Researcher: The target is a DUF4488 domain-containing protein, possibly just one domain of it: MITPVTILMAIALMFYALRGRSQPAKEPVKEKEYIGNYLFYRVNLNDEQPLYLDGAGIGKLTIYKSSRSFAFHANDKLIYYRSNYTSTMNEELEESFSFTDGKATCYWKQQRLVLYINLTDDGTHGNQYELDFSEAT

The starting design is a 92-residue minibinder: SKVADVEKIIAVLDEASEKPLDEISDEPNAVADGLIKFQRKNPGKFDAYVDKAAEKFMDMIDYLGVDEEKTREYMKETREALEELLEEAKAQ

In silico complex, binder last:
């Protein structure tokens, strides 16, 4: 019911951020913060049903452009931090983040931001957070 | 052990503190990973201490690449928070 409007607002905010990048910024940008609801899933690739919903809460995604760093807090707890992310844009101007040394990715899926964190070296277990900016205060 | 886990985090932070800030590479990742893993391994036992250390760590990250004096100040505060966590780990 409120999801389509909140998705449009999240897209609009992302376009604003992308347009801000085209501005002549000569100093490091300190940070951007996105606050919204998240759904938390456990991922076990050895099971027939590898994705289990295991929680929800308020998430905060912080992006530091000057150091290319990425931090995610779930209910005010730091659960992920990595520096030197790589980012790409898809045809819909949606940014994706990659952290090869951290074994995590952050990307758009069905207008929600998905953060997957690989908890094992062989990729058999992980955590997945789906963040909905449209419900941010 | 809990004590050894915290000592490793402090050692990595000390390695970063001894470098020019533009030579810091994976140390912040390792400090964050250490705190996150420590809290996950010890749920509910050290939350206030871990939260304080993570807060000071993020304060340091806020200024990394922006203001060296502030970054160094928060690196020191992060270390102090980790020492408090270490003392609590010894006490439990």
């Amino acid at each position: 019911m409120i999801t389509p409007v909140t998705i449009l607002m999240a897209i609009a905010l992302m376009f604003y951020a992308l347009r801000g990048r085209s501005q002549p910024a000569k100093e490091p940008v300190k940070e951007k913060e996105y606050i919204g609801n998240y759904l938390f899933y456990r991922v076990n690739l050895n099971d027939e049903q590898p994705l289990y919903l295991d929680g929800a809460g308020i998430g905060k995604l912080t992006i530091y452009k000057s150091s290319r760093s990425f931090a995610f807090h779930a209910n005010d707890k730091l659960i992920y931090y990595r520096s030197n992310y790589t980012s790409t844009m898809n045809e819909e101007l949606e940014e994706s983040f990659s952290f090869t040394d951290g074994k995590a990715t952050c990307y758009w899926k069905q207008q929600r931001l998905v953060l997957y964190i690989n908890l094992t070296d062989d990729g058999t277990h992980g955590n997945q957070y789906e963040l909905d900016f449209s419900e941010a205060t | 052990s809990k004590v050894a886990d915290v000592e490793k985090i402090i050692a990595v932070l000390d390695e970063a503190s001894e470098k020019p800030l533009d030579e810091i590479s994976d140390e912040p990742n390792a400090v964050a990973d250490g705190l996150i893993k420590f809290q996950r391994k010890n749920p509910g036992k050290f939350d206030a201490y871990v939260d304080k250390a993570a807060e000071k760590f993020m304060d340091m990250i806020d200024y990394l690449g922006v203001d060296e004096e502030k970054t160094r100040e928060y690196m020191k505060e992060t270390r102090e928070a980790l020492e408090e966590l270490l003392e609590e780990a010894k006490a439990q």

Where do they meet?

Modeller: Binder helices 2 and 3 lie across target strands that present Tyr64, Leu78 and Tyr81 alongside polar His73, Lys77, Arg82 and Ser83. Every structure and outcome here is computed, and none is confirmed by experiment.

Researcher: What do S17A and A54E do together?

Modeller: Binder Ser17, in helix 1, has no stable target contact, while Ala54, in helix 3, rests against target Leu78. Predicted binding is greatly reduced, with no reliable placement of the binder. Glutamate may fit poorly there, though either mutation could contribute.

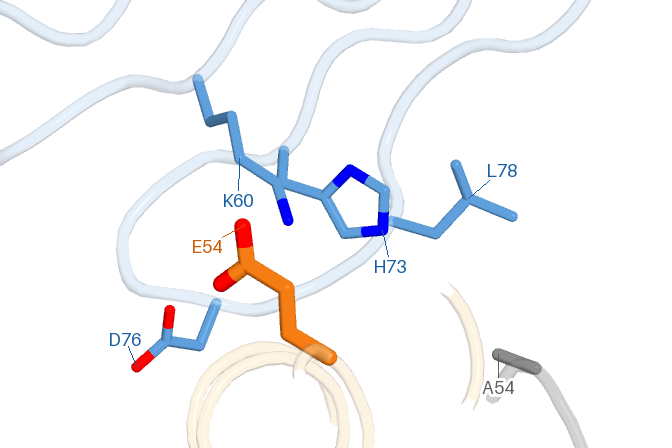
A54E overlaid on the parent's pose, with the old side chain gray, the new one orange, and target Lys60, His73, Asp76 and Leu78 blue. Here and below, any dashes link polar atoms that lie close in one sampled model; the discussion ignores those that don't recur across predictions.

Researcher: And P28L?

Modeller: Binder Pro28, in helix 2, grazes target Tyr81. Computed binding goes up, and this becomes the parent sequence. Leucine still only grazes Tyr81, but binder Ser25 gains a hydrogen bond to target Ser83, and the binder's Leu64 backbone gains one to target Ser66. Removing proline may let the helix settle differently.

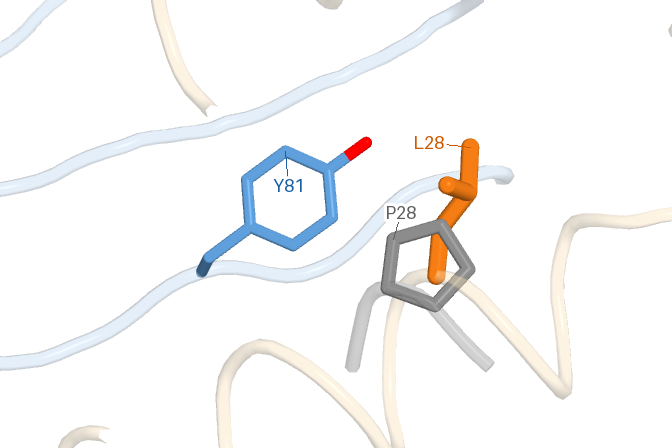
P28L beside target Tyr81.

Researcher: What about K8N?

Modeller: Binder Lys8, in helix 1, makes no lasting target contact. Predicted binding is essentially unchanged, so the mutation is not kept. Asparagine makes none either, which probably explains it.

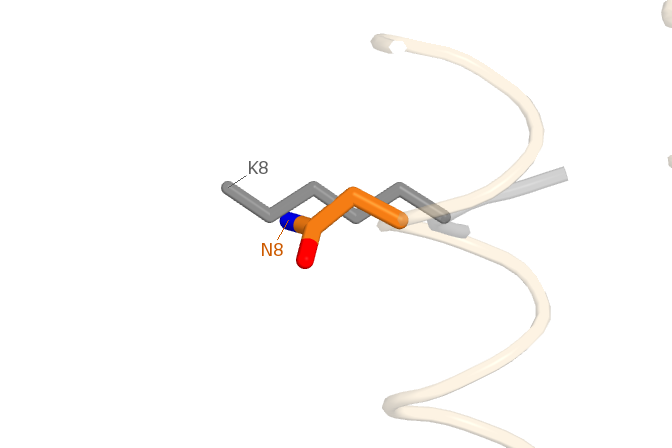
K8N, with no target residue close enough to draw.

Researcher: N29F with L64M?

Modeller: Binder Asn29, in helix 2, lies against target Arg82 and hydrogen-bonds to Ser83's backbone and side chain. The binder's loop residue Leu64 touches target Ser67 and bonds to Ser66. This design ranks far worse and lacks a dependable pose. Phenylalanine cannot supply asparagine's hydrogen bonds, a plausible cause, though L64M may contribute.

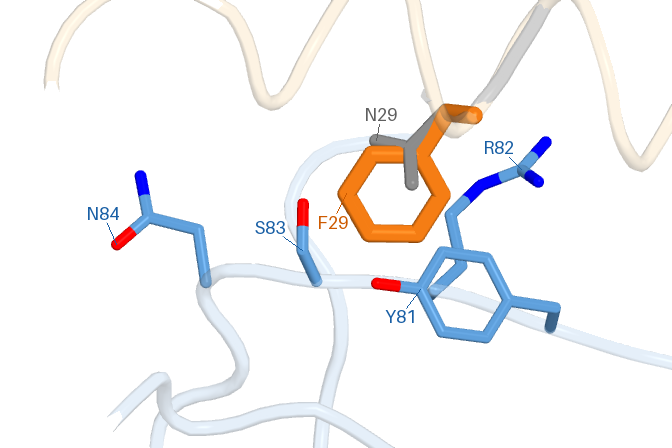
N29F on the parent's pose, with target Tyr81, Arg82, Ser83 and Asn84.

Researcher: How about N29D with K41R?

Modeller: Binder Asn29 holds target Arg82 and Ser83, while Lys41, in the same helix, has no regular partner. Computed binding stays about level, and the parent sequence stands. Asp29 preserves the contacts, presumably because aspartate has a similar shape and also accepts hydrogen bonds. Arg41 stays free, and binder Ser25 switches its bond from target Ser83 to Asn84.

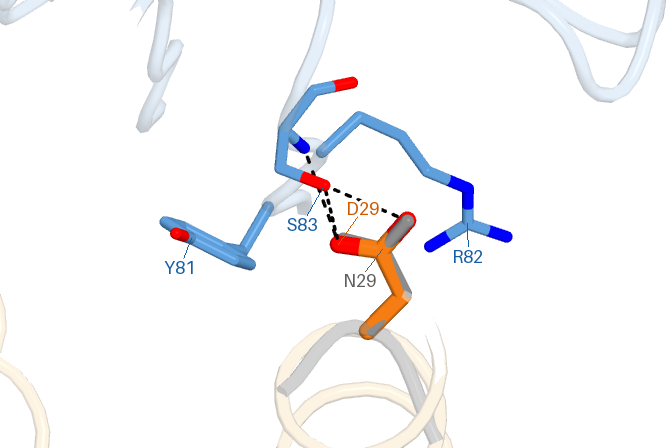
N29D with target Tyr81, Arg82 and Ser83.

Researcher: F57D and L64P?

Modeller: Binder Phe57, in helix 3, leans on target Tyr81, and Leu64 meets target Ser66 and Ser67. Computed binding goes down sharply, leaving the pose uncertain. A charge replacing ring packing could be costly, as could proline constraining the loop.

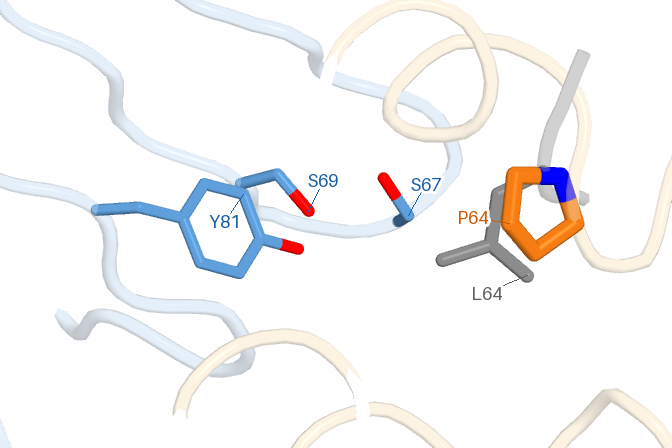
L64P on the parent's pose, with target Ser67, Ser69 and Tyr81.

Researcher: What does V66I do?

Modeller: Val66, in the binder's loop, brushes target Glu27 and Ser66. The design ranks about the same and is set aside. Isoleucine additionally brushes target Lys26 and Val29, while binder Leu64 loses its bond to Ser66. These small changes may cancel or simply matter little.

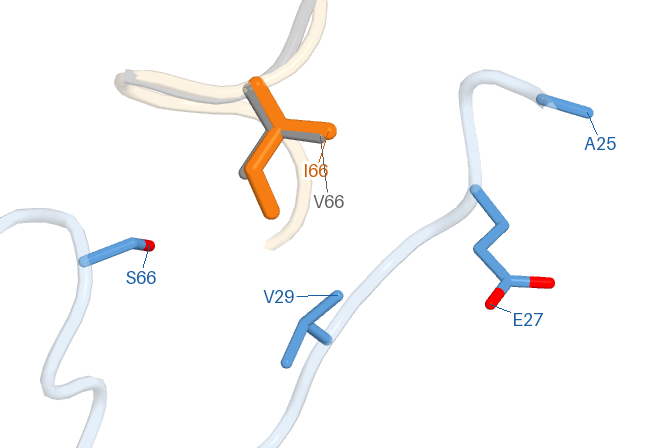
V66I with target Ala25, Glu27, Val29 and Ser66.

Researcher: And N29I alone?

Modeller: It replaces the asparagine that touches target Arg82 and bonds to Ser83. Predicted binding is severely reduced, and no convincing complex emerges. Isoleucine's side chain cannot hydrogen-bond, which likely leaves Ser83 without an important partner.

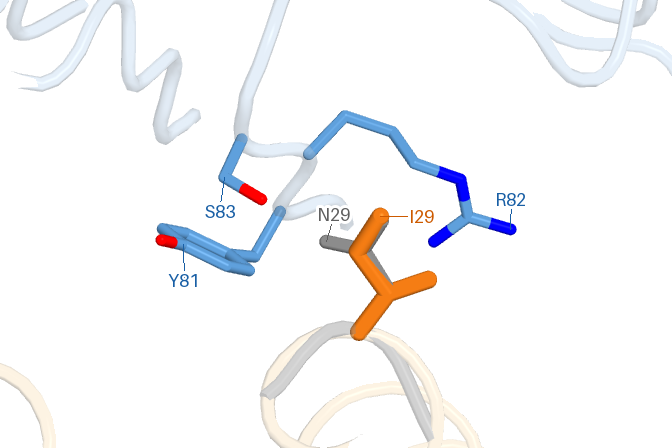
N29I on the parent's pose, near target Tyr81, Arg82 and Ser83.

Researcher: D33S plus D51Y?

Modeller: Binder Asp33, in helix 2, forms a salt bridge with target Arg82, and Asp51, in helix 3, lies against target Lys77 and forms another. The design ranks far worse, without a trustworthy pose. Losing both charge pairs probably hurts, but their separate importance is unknown.

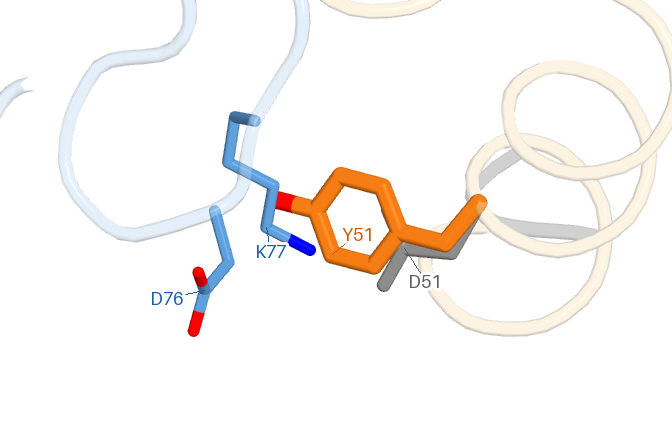
D51Y on the parent's pose, near target Asp76 and Lys77.

Researcher: What happens with N29V?

Modeller: This exchanges binder Asn29, the partner of target Arg82 and Ser83, for a compact, branched residue. Computed binding goes down steeply, and the placement is unresolved. Valine is close to asparagine in size, suggesting that polarity or shape matters more than bulk.

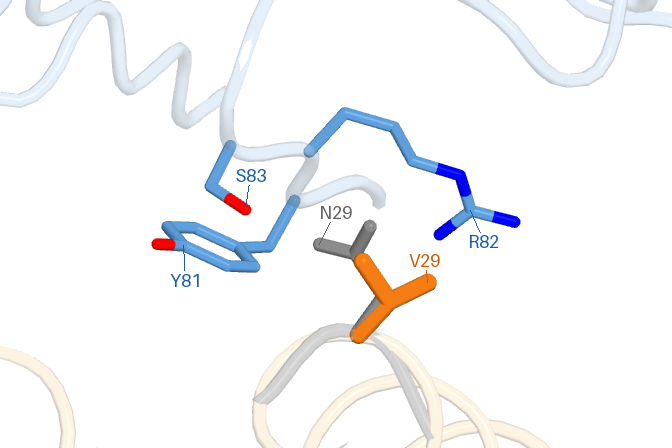
N29V on the parent's pose, beside target Tyr81, Arg82 and Ser83.

Researcher: S25Q?

Modeller: Binder Ser25, in helix 2, hydrogen-bonds to target Ser83. Predicted binding is effectively unchanged, so serine stays. Glutamine rests against Ser83 and makes a backbone hydrogen bond with it, apparently an even trade.

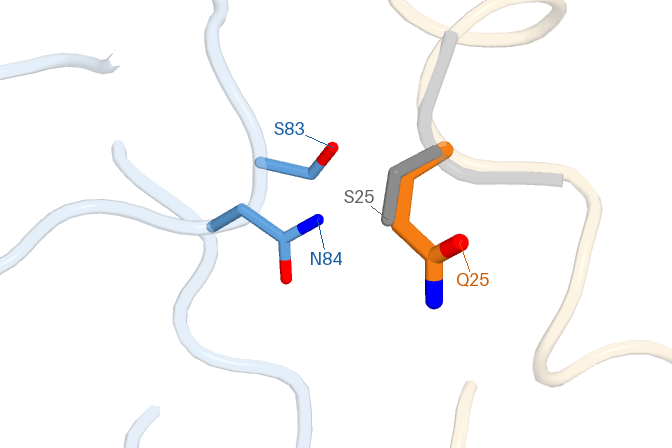
S25Q with target Ser83 and Asn84.

Researcher: And F57T?

Modeller: Binder Phe57 sets its ring against target Tyr81. With threonine, the design ranks far worse and cannot be placed reliably. A small polar side chain probably cannot cover the tyrosine as phenylalanine does.

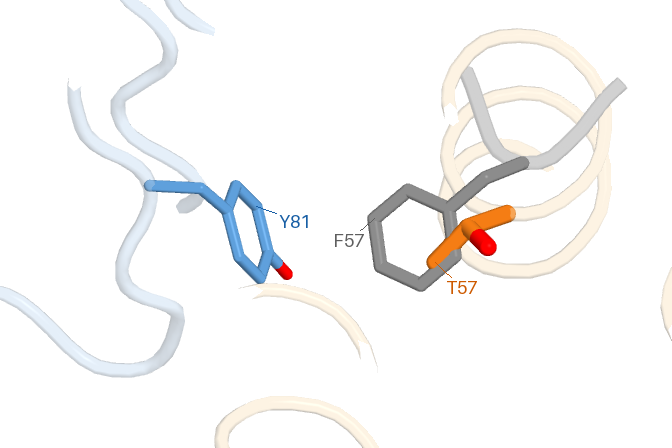
F57T beside target Tyr81.

Researcher: N29K together with D51S?

Modeller: Binder Asn29 engages target Arg82 and Ser83, and binder Asp51 pairs with target Lys77. Predicted binding is strongly reduced, with no clear docking. Lysine may be repelled by Arg82, and serine cannot make a salt bridge, so either could be responsible.

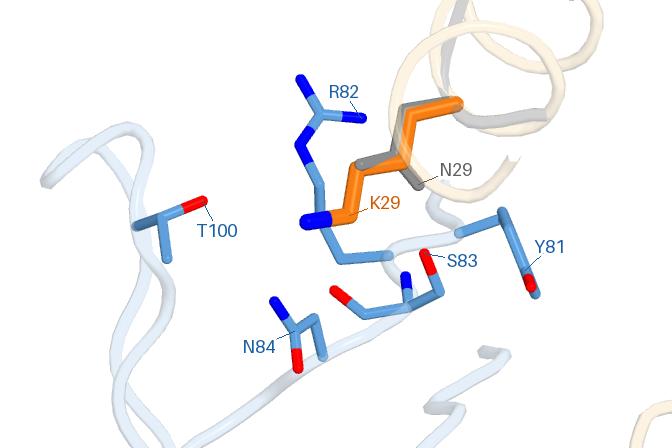
N29K on the parent's pose, with target Tyr81, Arg82, Ser83, Asn84 and Thr100.

Researcher: What about L28F and F57L?

Modeller: Both binder residues meet target Tyr81, Leu28 lightly and Phe57 closely. Computed binding goes down a long way. Phe28 only skims Tyr81, Leu57 has no stable contact, and binder Ser25 loses its bond to target Ser83. A ring at 28 apparently cannot replace one at 57, although the two effects are not separated.

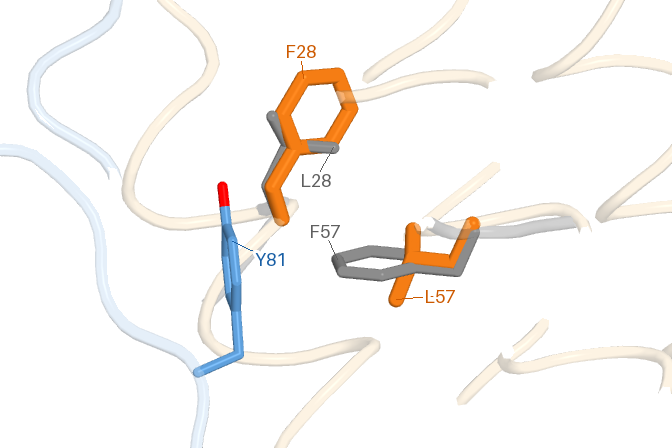
F57L and L28F around target Tyr81.

Researcher: S17A with A54D?

Modeller: Binder Ser17 has no target partner, and Ala54 touches target Leu78. Predicted binding is improved, and both mutations join P28L in the parent sequence. Ala17 remains free, while Asp54 hydrogen-bonds to target His73. Binder Asp51 loses its packing against target Lys77 but keeps the salt bridge, and Leu64 loses its bond to target Ser66. The A54E design also carries S17A, so the two differ only at 54. Shorter aspartate plausibly reaches His73 where glutamate cannot fit, though S17A may share in the gain.

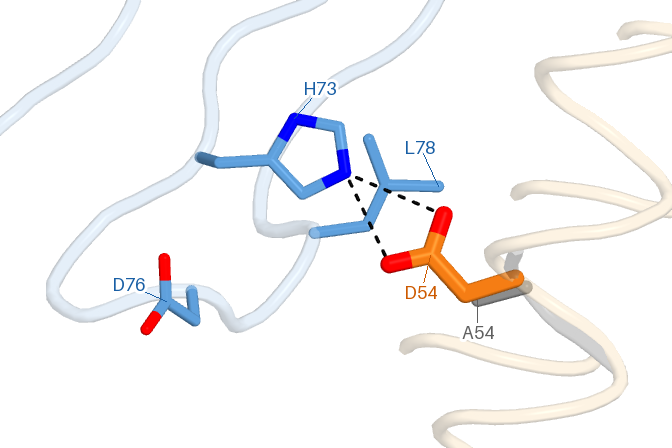
A54D with target His73, Asp76 and Leu78.

Researcher: How does Q39M fare?

Modeller: Binder Gln39, in helix 2, makes glancing contact with target Lys77. The design ranks far worse, with no credible pose. So light a contact does not explain so large a loss.

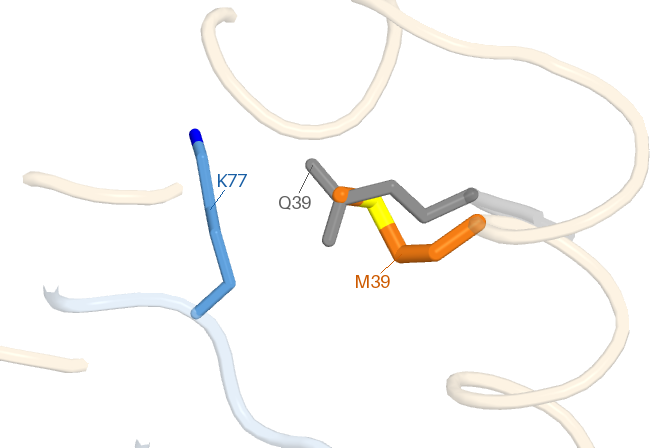
Q39M on the parent's pose, beside target Lys77.

Researcher: K37R and E73K?

Modeller: Neither binder Lys37, in helix 2, nor Glu73, in helix 4, consistently reaches the target. Computed binding holds about steady, and neither mutation is kept. The replacements also lack stable contacts, probably the reason.

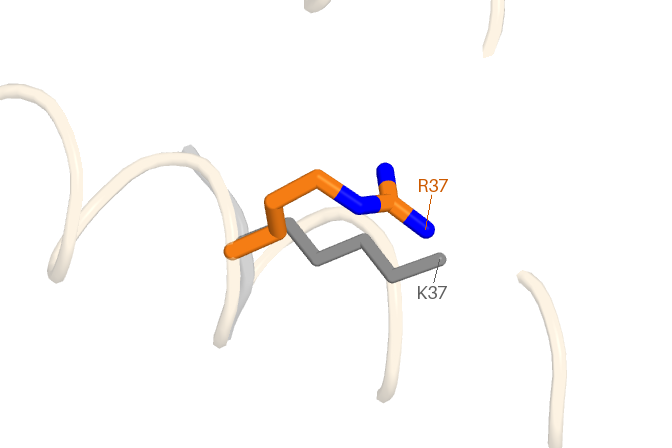
K37R, with no target residue near enough to show.

Researcher: Which design ranks best overall?

Modeller: The one carrying S17A, P28L and A54D, which ranks far better than the start and has a confidently predicted interface: SKVADVEKIIAVLDEAAEKPLDEISDELNAVADGLIKFQRKNPGKFDAYVDKADEKFMDMIDYLGVDEEKTREYMKETREALEELLEEAKAQ

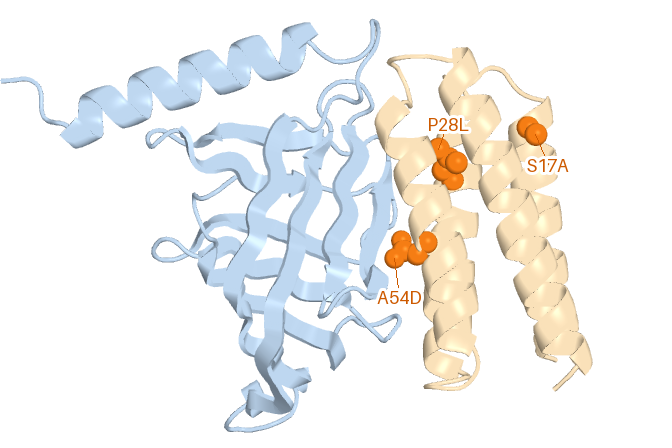
The final complex, with the target pale blue, the binder pale orange and the side chains changed by S17A, P28L and A54D as orange spheres.

Researcher: What does this target want from a binder?

Modeller: The predictions favor a nonpolar core with short polar partners around it. Binder position 57 does best with phenylalanine against target Tyr81. Binder Ala32, Ile36, Met58 and Ile61 complete the packing on the strands, though no mutation probes them.

Binder position 29 favors a short hydrogen-bond acceptor, asparagine or aspartate, for target Ser83. Aspartates at binder 33, 51 and 54 suit target Arg82, Lys77 and His73 respectively, with the evidence coming from paired mutations. Leucine is preferred to proline at binder 28.

In the binder, the predictions argue against hydrophobic residues at 29, smaller nonaromatic residues at 57, glutamate at 54, methionine at 39, and removing both salt bridges together.